A binder at this site on the DsrE family protein had to cover a largely helical surface where alanines, a proline and larger hydrophobic side chains lay among acidic and basic residues. The chemical problem was to bury the nonpolar parts without leaving nearby charges short of water or a partner.

Target sequence: MNDPLTHNRYSKSGEQRVVYHNNGAYINAAPPETKAYMAALLTSLTNHVQALSAGCESKLAFTIRVVCHGAGLDLFQIAEADDILKKRFDNLCEQGVRFLACANTMRARNLEIKNLYRLSEDDVVPSGVAELAYLQIQGFAYIHL

Starting minibinder, 93 residues: SGRYHAALAQQKADLDEAKALIAETTNQYYKDRMEFLYNYMQEQRGDYKDKLSKLENGEGDPDKLRKNMQQAEDEFDDALALIKKLYREAMAQ

Folding the sequences together gives this model.
Amino acid sequence: MNDPLTHNRYSKSGEQRVVYHNNGAYINAAPPETKAYMAALLTSLTNHVQALSAGCESKLAFTIRVVCHGAGLDLFQIAEADDILKKRFDNLCEQGVRFLACANTMRARNLEIKNLYRLSEDDVVPSGVAELAYLQIQGFAYIHL
Amino acid sequence: SGRYHAALAQQKADLDEAKALIAETTNQYYKDRMEFLYNYMQEQRGDYKDKLSKLENGEGDPDKLRKNMQQAEDEFDDALALIKKLYREAMAQ
Repeated sequence: MNDPLTHNRYSKSGEQRVVYHNNGAYINAAPPETKAYMAALLTSLTNHVQALSAGCESKLAFTIRVVCHGAGLDLFQIAEADDILKKRFDNLCEQGVRFLACANTMRARNLEIKNLYRLSEDDVVPSGVAELAYLQIQGFAYIHL
Repeated sequence: SGRYHAALAQQKADLDEAKALIAETTNQYYKDRMEFLYNYMQEQRGDYKDKLSKLENGEGDPDKLRKNMQQAEDEFDDALALIKKLYREAMAQ
């Protein structure tokens, strides 16, 4: 009876709407630390999506957005450069997770859409922090690692 | 092939060492950073094990598998070195 692996604990809550705040690794992080942080972010997202799909029967509807700003934009270049992380990133996109980029950060770092792996114009938001506030006002649950 | 399994044994010992350093670290800022690196070490070792299994079963391109195993080992070792550096920084606080 109490077998959570065959029973989707979240099935009665309806659609999950979640925003992940990705402002990057820690201040003065070395490149391996930045990569480890982004790997952890992608793993958490993968586990989250899997939990919503677990069980014998139904896949739960979800809307998961990842707002990347500041050092968080490093995710796109790391995902492009590392084959393992690229596959995790691609699988998340294919499952409907959206990775959004802050236009203010792009401008400050001289980055264009072509510099950011799999980013389209629809994935660019005017301000990462404004988008976080906007989505929370819309009822998105907020997660920061 | 024995050297690959010796590397896996060393990586387990390294994970135990890293875990002990994290447990000794009370400064939450440093502890959180070390925990992300520790999780990354576990992922790299897992990838190494998966690729070794494929190499031993004759699956895929053996030269590419060996290169990817070396990369995973190098990334594991880099993360361990960084955990030790963060430990020293935390203790100097």

All structures and binding outcomes were computed, with designs ranked by their predicted interfaces, and nothing was measured. Each candidate was made from the best design so far, called the baseline, and compared with it.

## Candidate 1

E75Y changed helix 3 of the starting binder, which had no reliable placement and thus no assignable contacts. Predicted affinity decreased. The variant could not be placed either, so contacts offered no explanation.

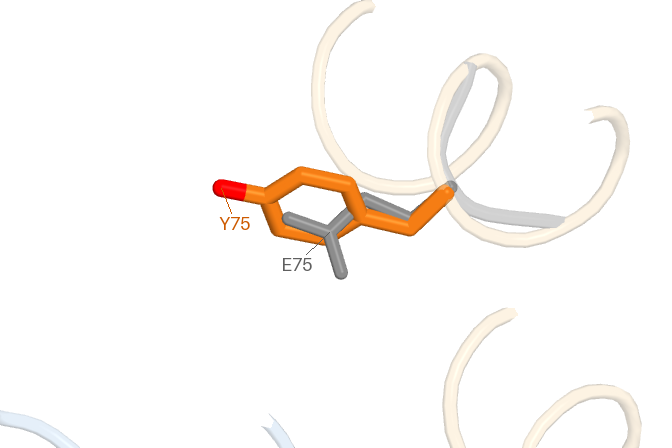
E75Y, with the old binder overlaid on the new pose and no target residue near enough to draw (close-ups show old side chains gray, new ones orange and target residues blue). The close-ups each come from a single predicted structure, whose polar contacts are dashed; the text counts only contacts that most of the models share.

## Candidate 2

Y29L/Y40V replaced two helix 2 tyrosines whose contacts were likewise unknown. The pair was inferior by the score. Docking remained uncertain, leaving the cause unresolved.

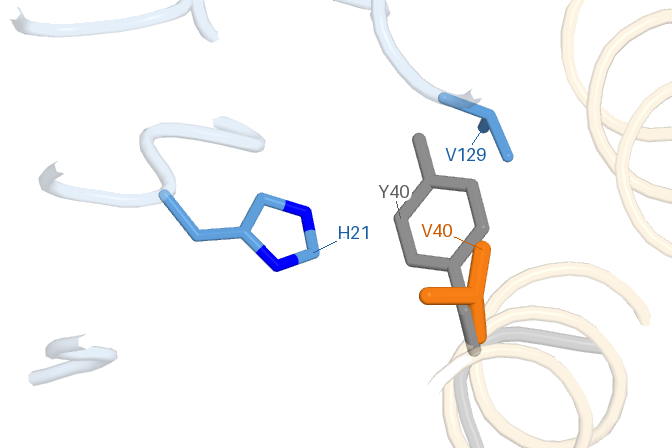
Y40V with target H21 and V129, the old binder overlaid on the new pose.

## Candidate 3

F36L/K51L put leucines at two helix 2 positions with no established partners. Predicted affinity increased greatly, and this became the baseline. The binder now docked confidently, with L36 against target A36 and Y37 and L51 grazing target I84. Leucine may have fitted where phenylalanine was too bulky, although neither change was tested alone.

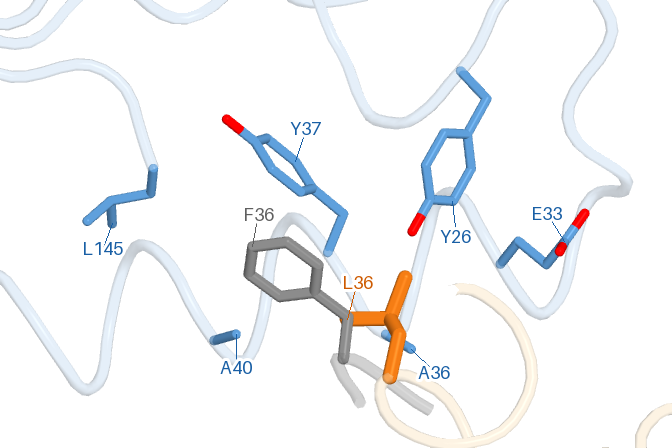
F36L with target Y26, E33, A36, Y37, A40 and L145.

## Candidate 4

Q10E/E75Y altered a helix 1 glutamine with no persistent contact and a helix 3 glutamate that formed a salt bridge with target K35 but lay near the like-charged target D82. The pair was predicted to be beneficial and was carried forward.

Binder E10 remained unengaged, while Y75 lay against target K35 and hydrogen-bonded to it. Binder Q71 lost its hydrogen bond to target D82. Relief of charge repulsion plausibly helped. The contrast with candidate 1 suggested that the effect of E75Y depended on the surrounding sequence.

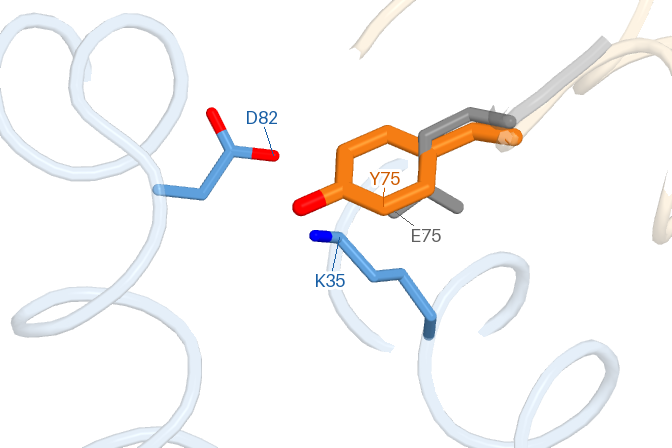
E75Y with target K35 and D82.

## Candidate 5

A72I enlarged a helix 3 alanine that made no consistent target contact. The variant was far superior by the score and became the baseline. I72 only brushed target I84, but binder Y75 exchanged its hydrogen bond to target K35 for one to the backbone of target P32 and settled against that proline. The gain may therefore have come partly from better seating of the helix.

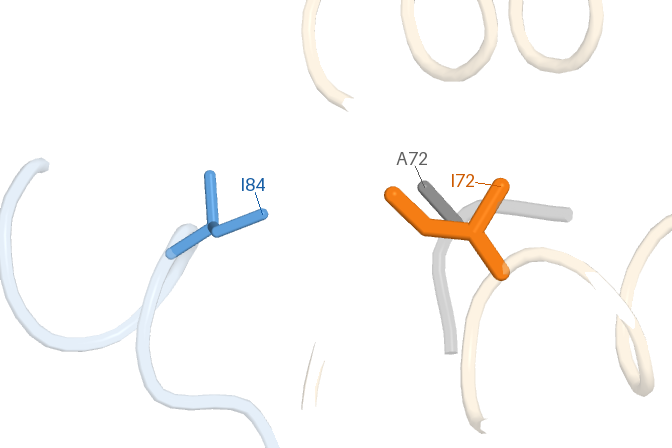
A72I with target I84.

## Candidate 6

L36V shortened the helix 2 leucine that rested against target A36 and Y37. This design was predicted to bind more weakly. Valine kept the alanine contact but lost the tyrosine, apparently lacking the reach to span both.

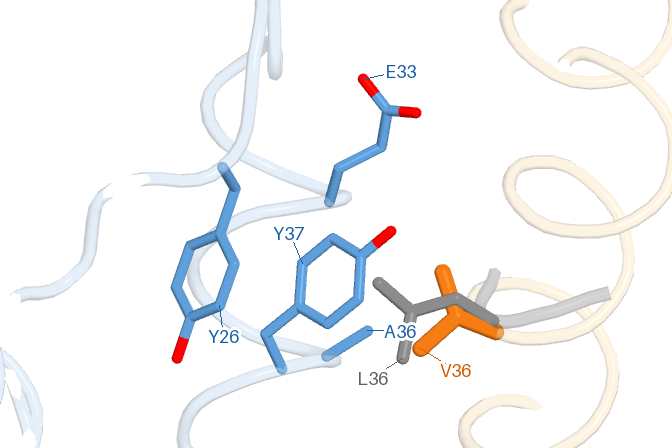
L36V with target Y26, E33, A36 and Y37.

## Candidate 7

Y75I/L82R changed two helix 3 residues: the tyrosine on target P32 and K35, and a leucine covering target A30, P32 and E33. Predicted affinity decreased. I75 only skimmed target K35 and D82, while R82 retained target A30 and E33 and formed a salt bridge with the latter. Both positions lost the proline, which probably cost more than the new charge pair returned.

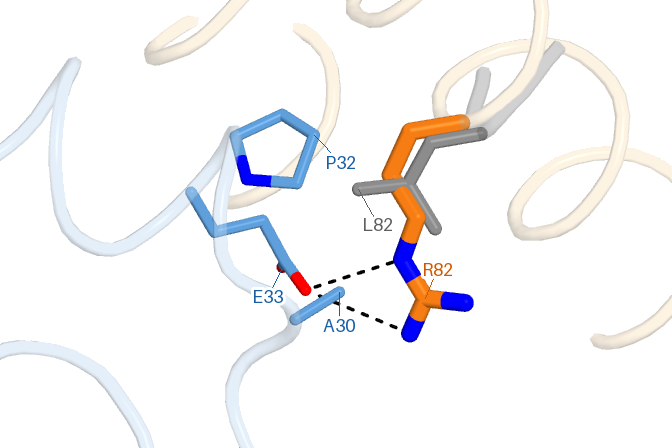
L82R with target A30, P32 and E33.

## Candidate 8

In helix 2, L36H/E43Y replaced the leucine on target A36 and Y37 and a glutamate paired with target R88. The combination was predicted to be deleterious. H36 made only glancing contact with target Y26 and A36, and Y43 found no lasting partner. Poorer nonpolar packing, the missing salt bridge or both could have been responsible.

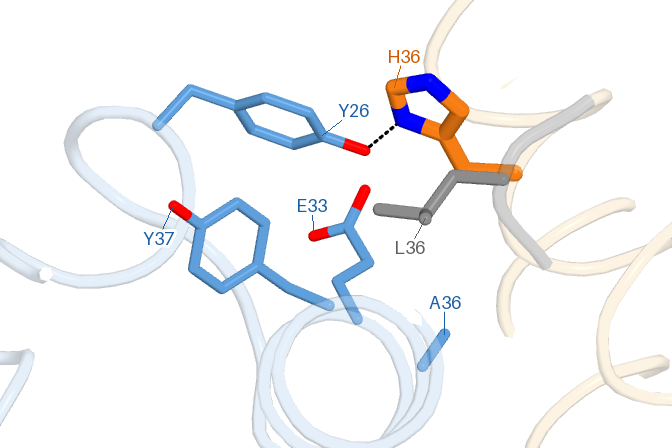
L36H with target Y26, E33, A36 and Y37.

## Candidate 9

L37I/E43F changed the same glutamate and a helix 2 leucine lying against target P32 and E33. Predicted affinity was essentially unchanged, and the baseline stayed. I37 kept only target E33, binder R33 gained packing against that residue, and F43 was unengaged. The salt bridge from position 43 thus seemed dispensable, unless the other shifts offset its loss.

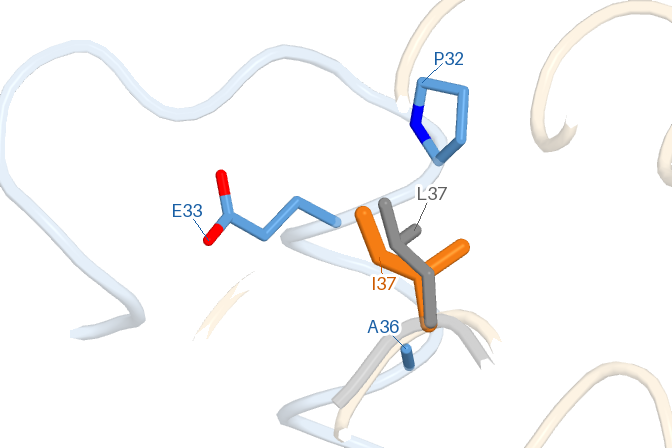
L37I with target P32, E33 and A36.

## Candidate 10

L36W/Q71K replaced the leucine on target A36 and Y37 and a helix 3 glutamine that, in this baseline, hydrogen-bonded to target D82. Predicted affinity decreased sharply. The binder could no longer be placed reliably. Tryptophan may have overfilled the leucine's space, though the lysine could also have contributed.

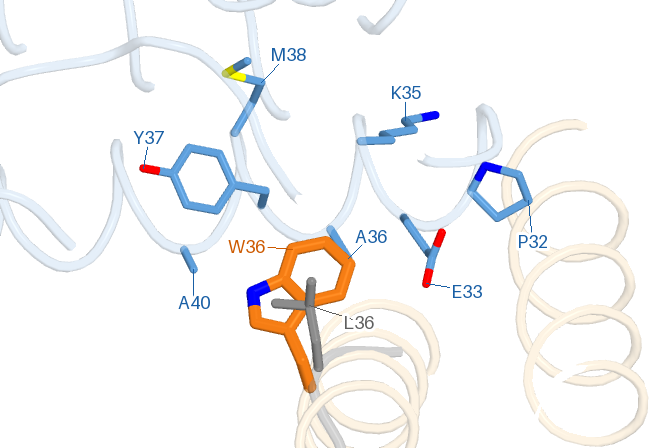
L36W overlaid on the earlier pose, with target P32, E33, K35, A36, Y37, M38 and A40.

## Candidate 11

A79Y enlarged a helix 3 alanine at the edge of target P32. It was inferior by the score. Y79 took over the packing and backbone hydrogen bond at that proline from binder Y75, which also traded its packing against target K35 for a hydrogen bond. Binder E43 gained a hydrogen bond to target T43. The two tyrosines seemed to compete for one patch, at a cost the added bonds did not repay.

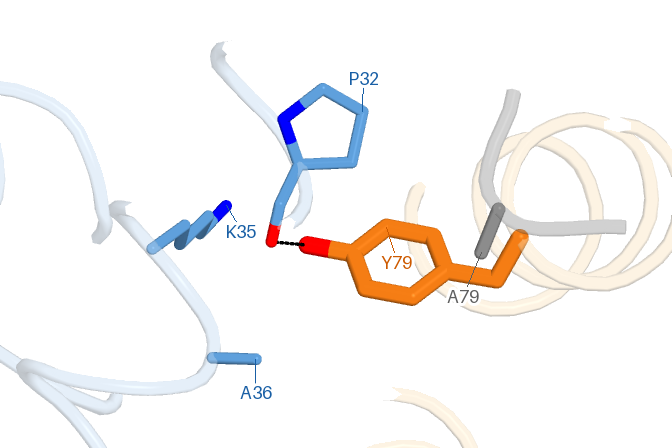
A79Y with target P32, K35 and A36.

## Candidate 12

L37F/Y40M changed the helix 2 leucine on target P32 and E33 and the tyrosine lying across target K35, A36 and A39. The design was predicted to bind much more weakly, and its placement became uncertain. Crowding at position 37 and loss of the ring at position 40 were both plausible causes.

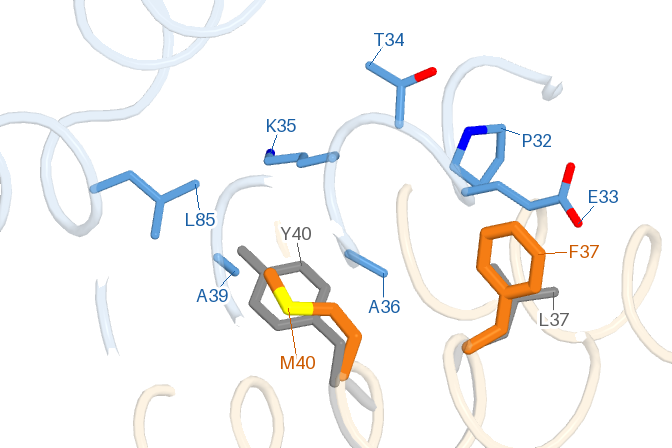
L37F/Y40M overlaid on the earlier pose, with target P32, E33, T34, K35, A36, A39 and L85.

## Candidate 13

H5R/Y75F altered an unengaged helix 1 histidine and removed the tyrosine hydroxyl bonded to the backbone of target P32. The pair was predicted to be neutral and was not retained. R5 found no regular partner, while F75 still lay against target P32 and K35, suggesting that the ring mattered more than its hydrogen bond.

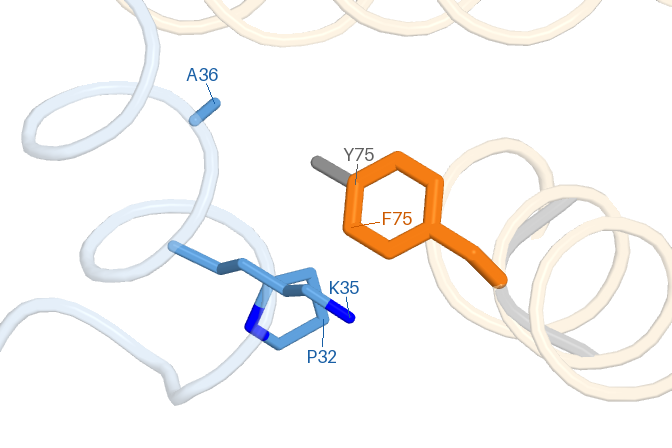
Y75F with target P32, K35 and A36.

## Candidate 14

D47N removed the charge of a helix 2 aspartate that contacted target I84 and formed a salt bridge with target R88. It was comparable by the score, so the baseline stood. N47 kept only the isoleucine contact. New hydrogen bonds from binder N68 to target D83 and from binder Q71 to the backbone of target A81 may have compensated.

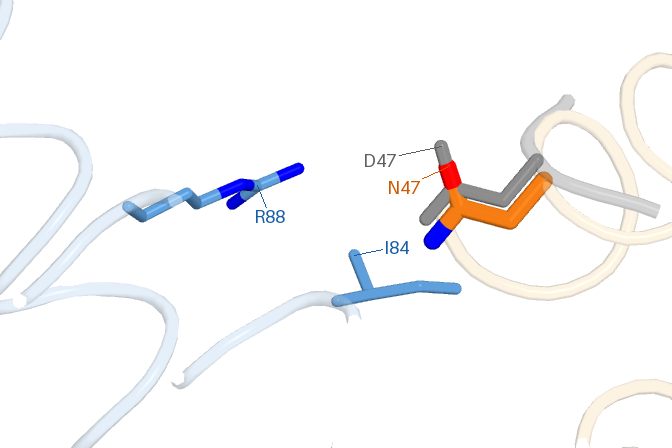
D47N with target I84 and R88.

## Candidate 15

A23E/L36F changed a helix 1 alanine with no stable contact and the leucine on target A36 and Y37. The result was far inferior by the score, with no dependable docking. Phenylalanine's bulk was the likelier cause, consistent with candidates 3 and 10, but it was not isolated.

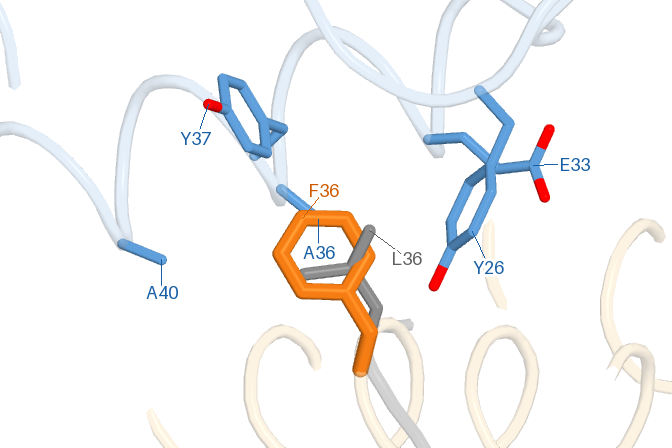
L36F overlaid on the earlier pose, with target Y26, E33, A36, Y37 and A40.

## Candidate 16

Y40K replaced the helix 2 tyrosine spanning target K35, A36 and A39. It was predicted to be strongly deleterious, and no reliable complex emerged. Lysine probably could not reproduce the ring's broad packing, and its charge may have been repelled by target K35.

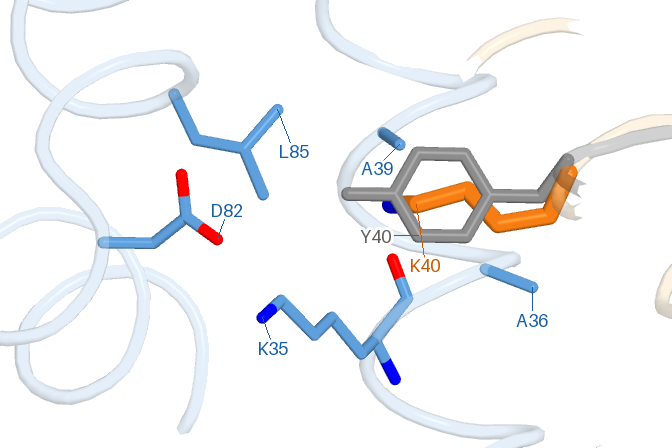
Y40K overlaid on the earlier pose, with target K35, A36, A39, D82 and L85.

## Candidate 17

R33V replaced a helix 2 arginine that lay along target Y26 and formed a salt bridge with target E33. Predicted affinity decreased steeply, and the binder lost its defined placement. Short, uncharged valine presumably could supply neither interaction.

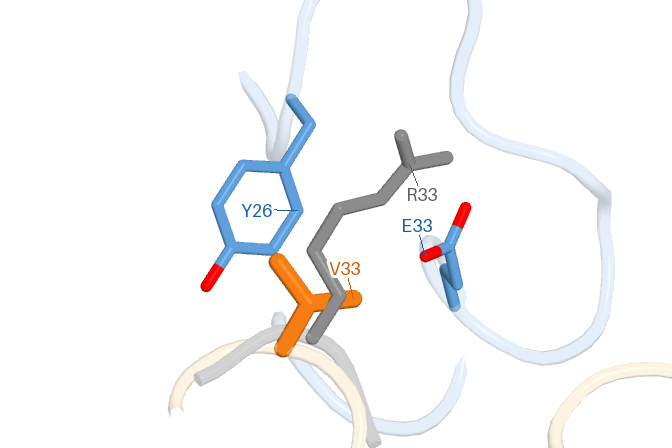
R33V overlaid on the earlier pose, with target Y26 and E33.

## The design and the site's preferences

The best design was candidate 5, carrying Q10E/F36L/K51L/A72I/E75Y. It had a confidently modelled interface and was predicted to bind far more tightly than the start.

Final sequence: SGRYHAALAEQKADLDEAKALIAETTNQYYKDRMELLYNYMQEQRGDYKDLLSKLENGEGDPDKLRKNMQQIEDYFDDALALIKKLYREAMAQ

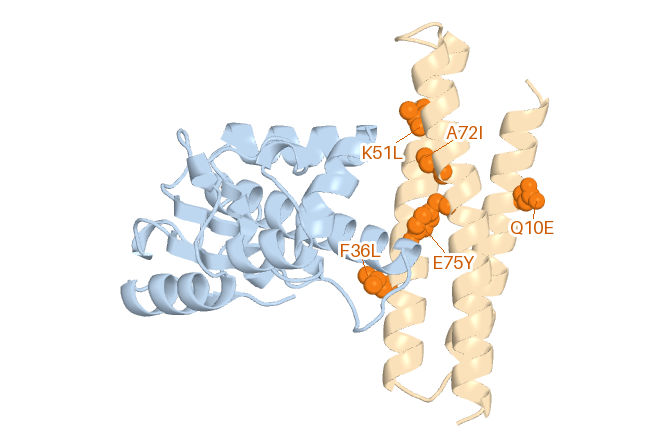
The final complex, with the target pale blue, the binder pale orange and side chains differing from the start as orange spheres.

The predictions favored an interface carried by binder helices 2 and 3. On helix 2, that meant a medium-sized aliphatic residue, L36, against target A36 and Y37, an aromatic Y40 across target K35, A36 and A39, and a long, basic R33 reaching target Y26 and E33. Binder Y29 and L37 added packing.

On helix 3, they favored tyrosine or phenylalanine at 75 against target P32 and K35, isoleucine at 72 near target I84, and a small residue at 79. Binder L82 also covered the proline, while N68 and Q71 met target D83 and D82, respectively. The salt bridges from binder E43 and D47 to target R88 each appeared replaceable, though they were never removed together.

The predictions argued against shortening binder L36, replacing R33 with a small nonpolar residue, putting lysine at 40 or adding a large ring at 79. With less certainty, since the changes came in pairs, they also disfavored aromatic residues at 36 and nonpolar replacements that removed the ring at 40 or 75.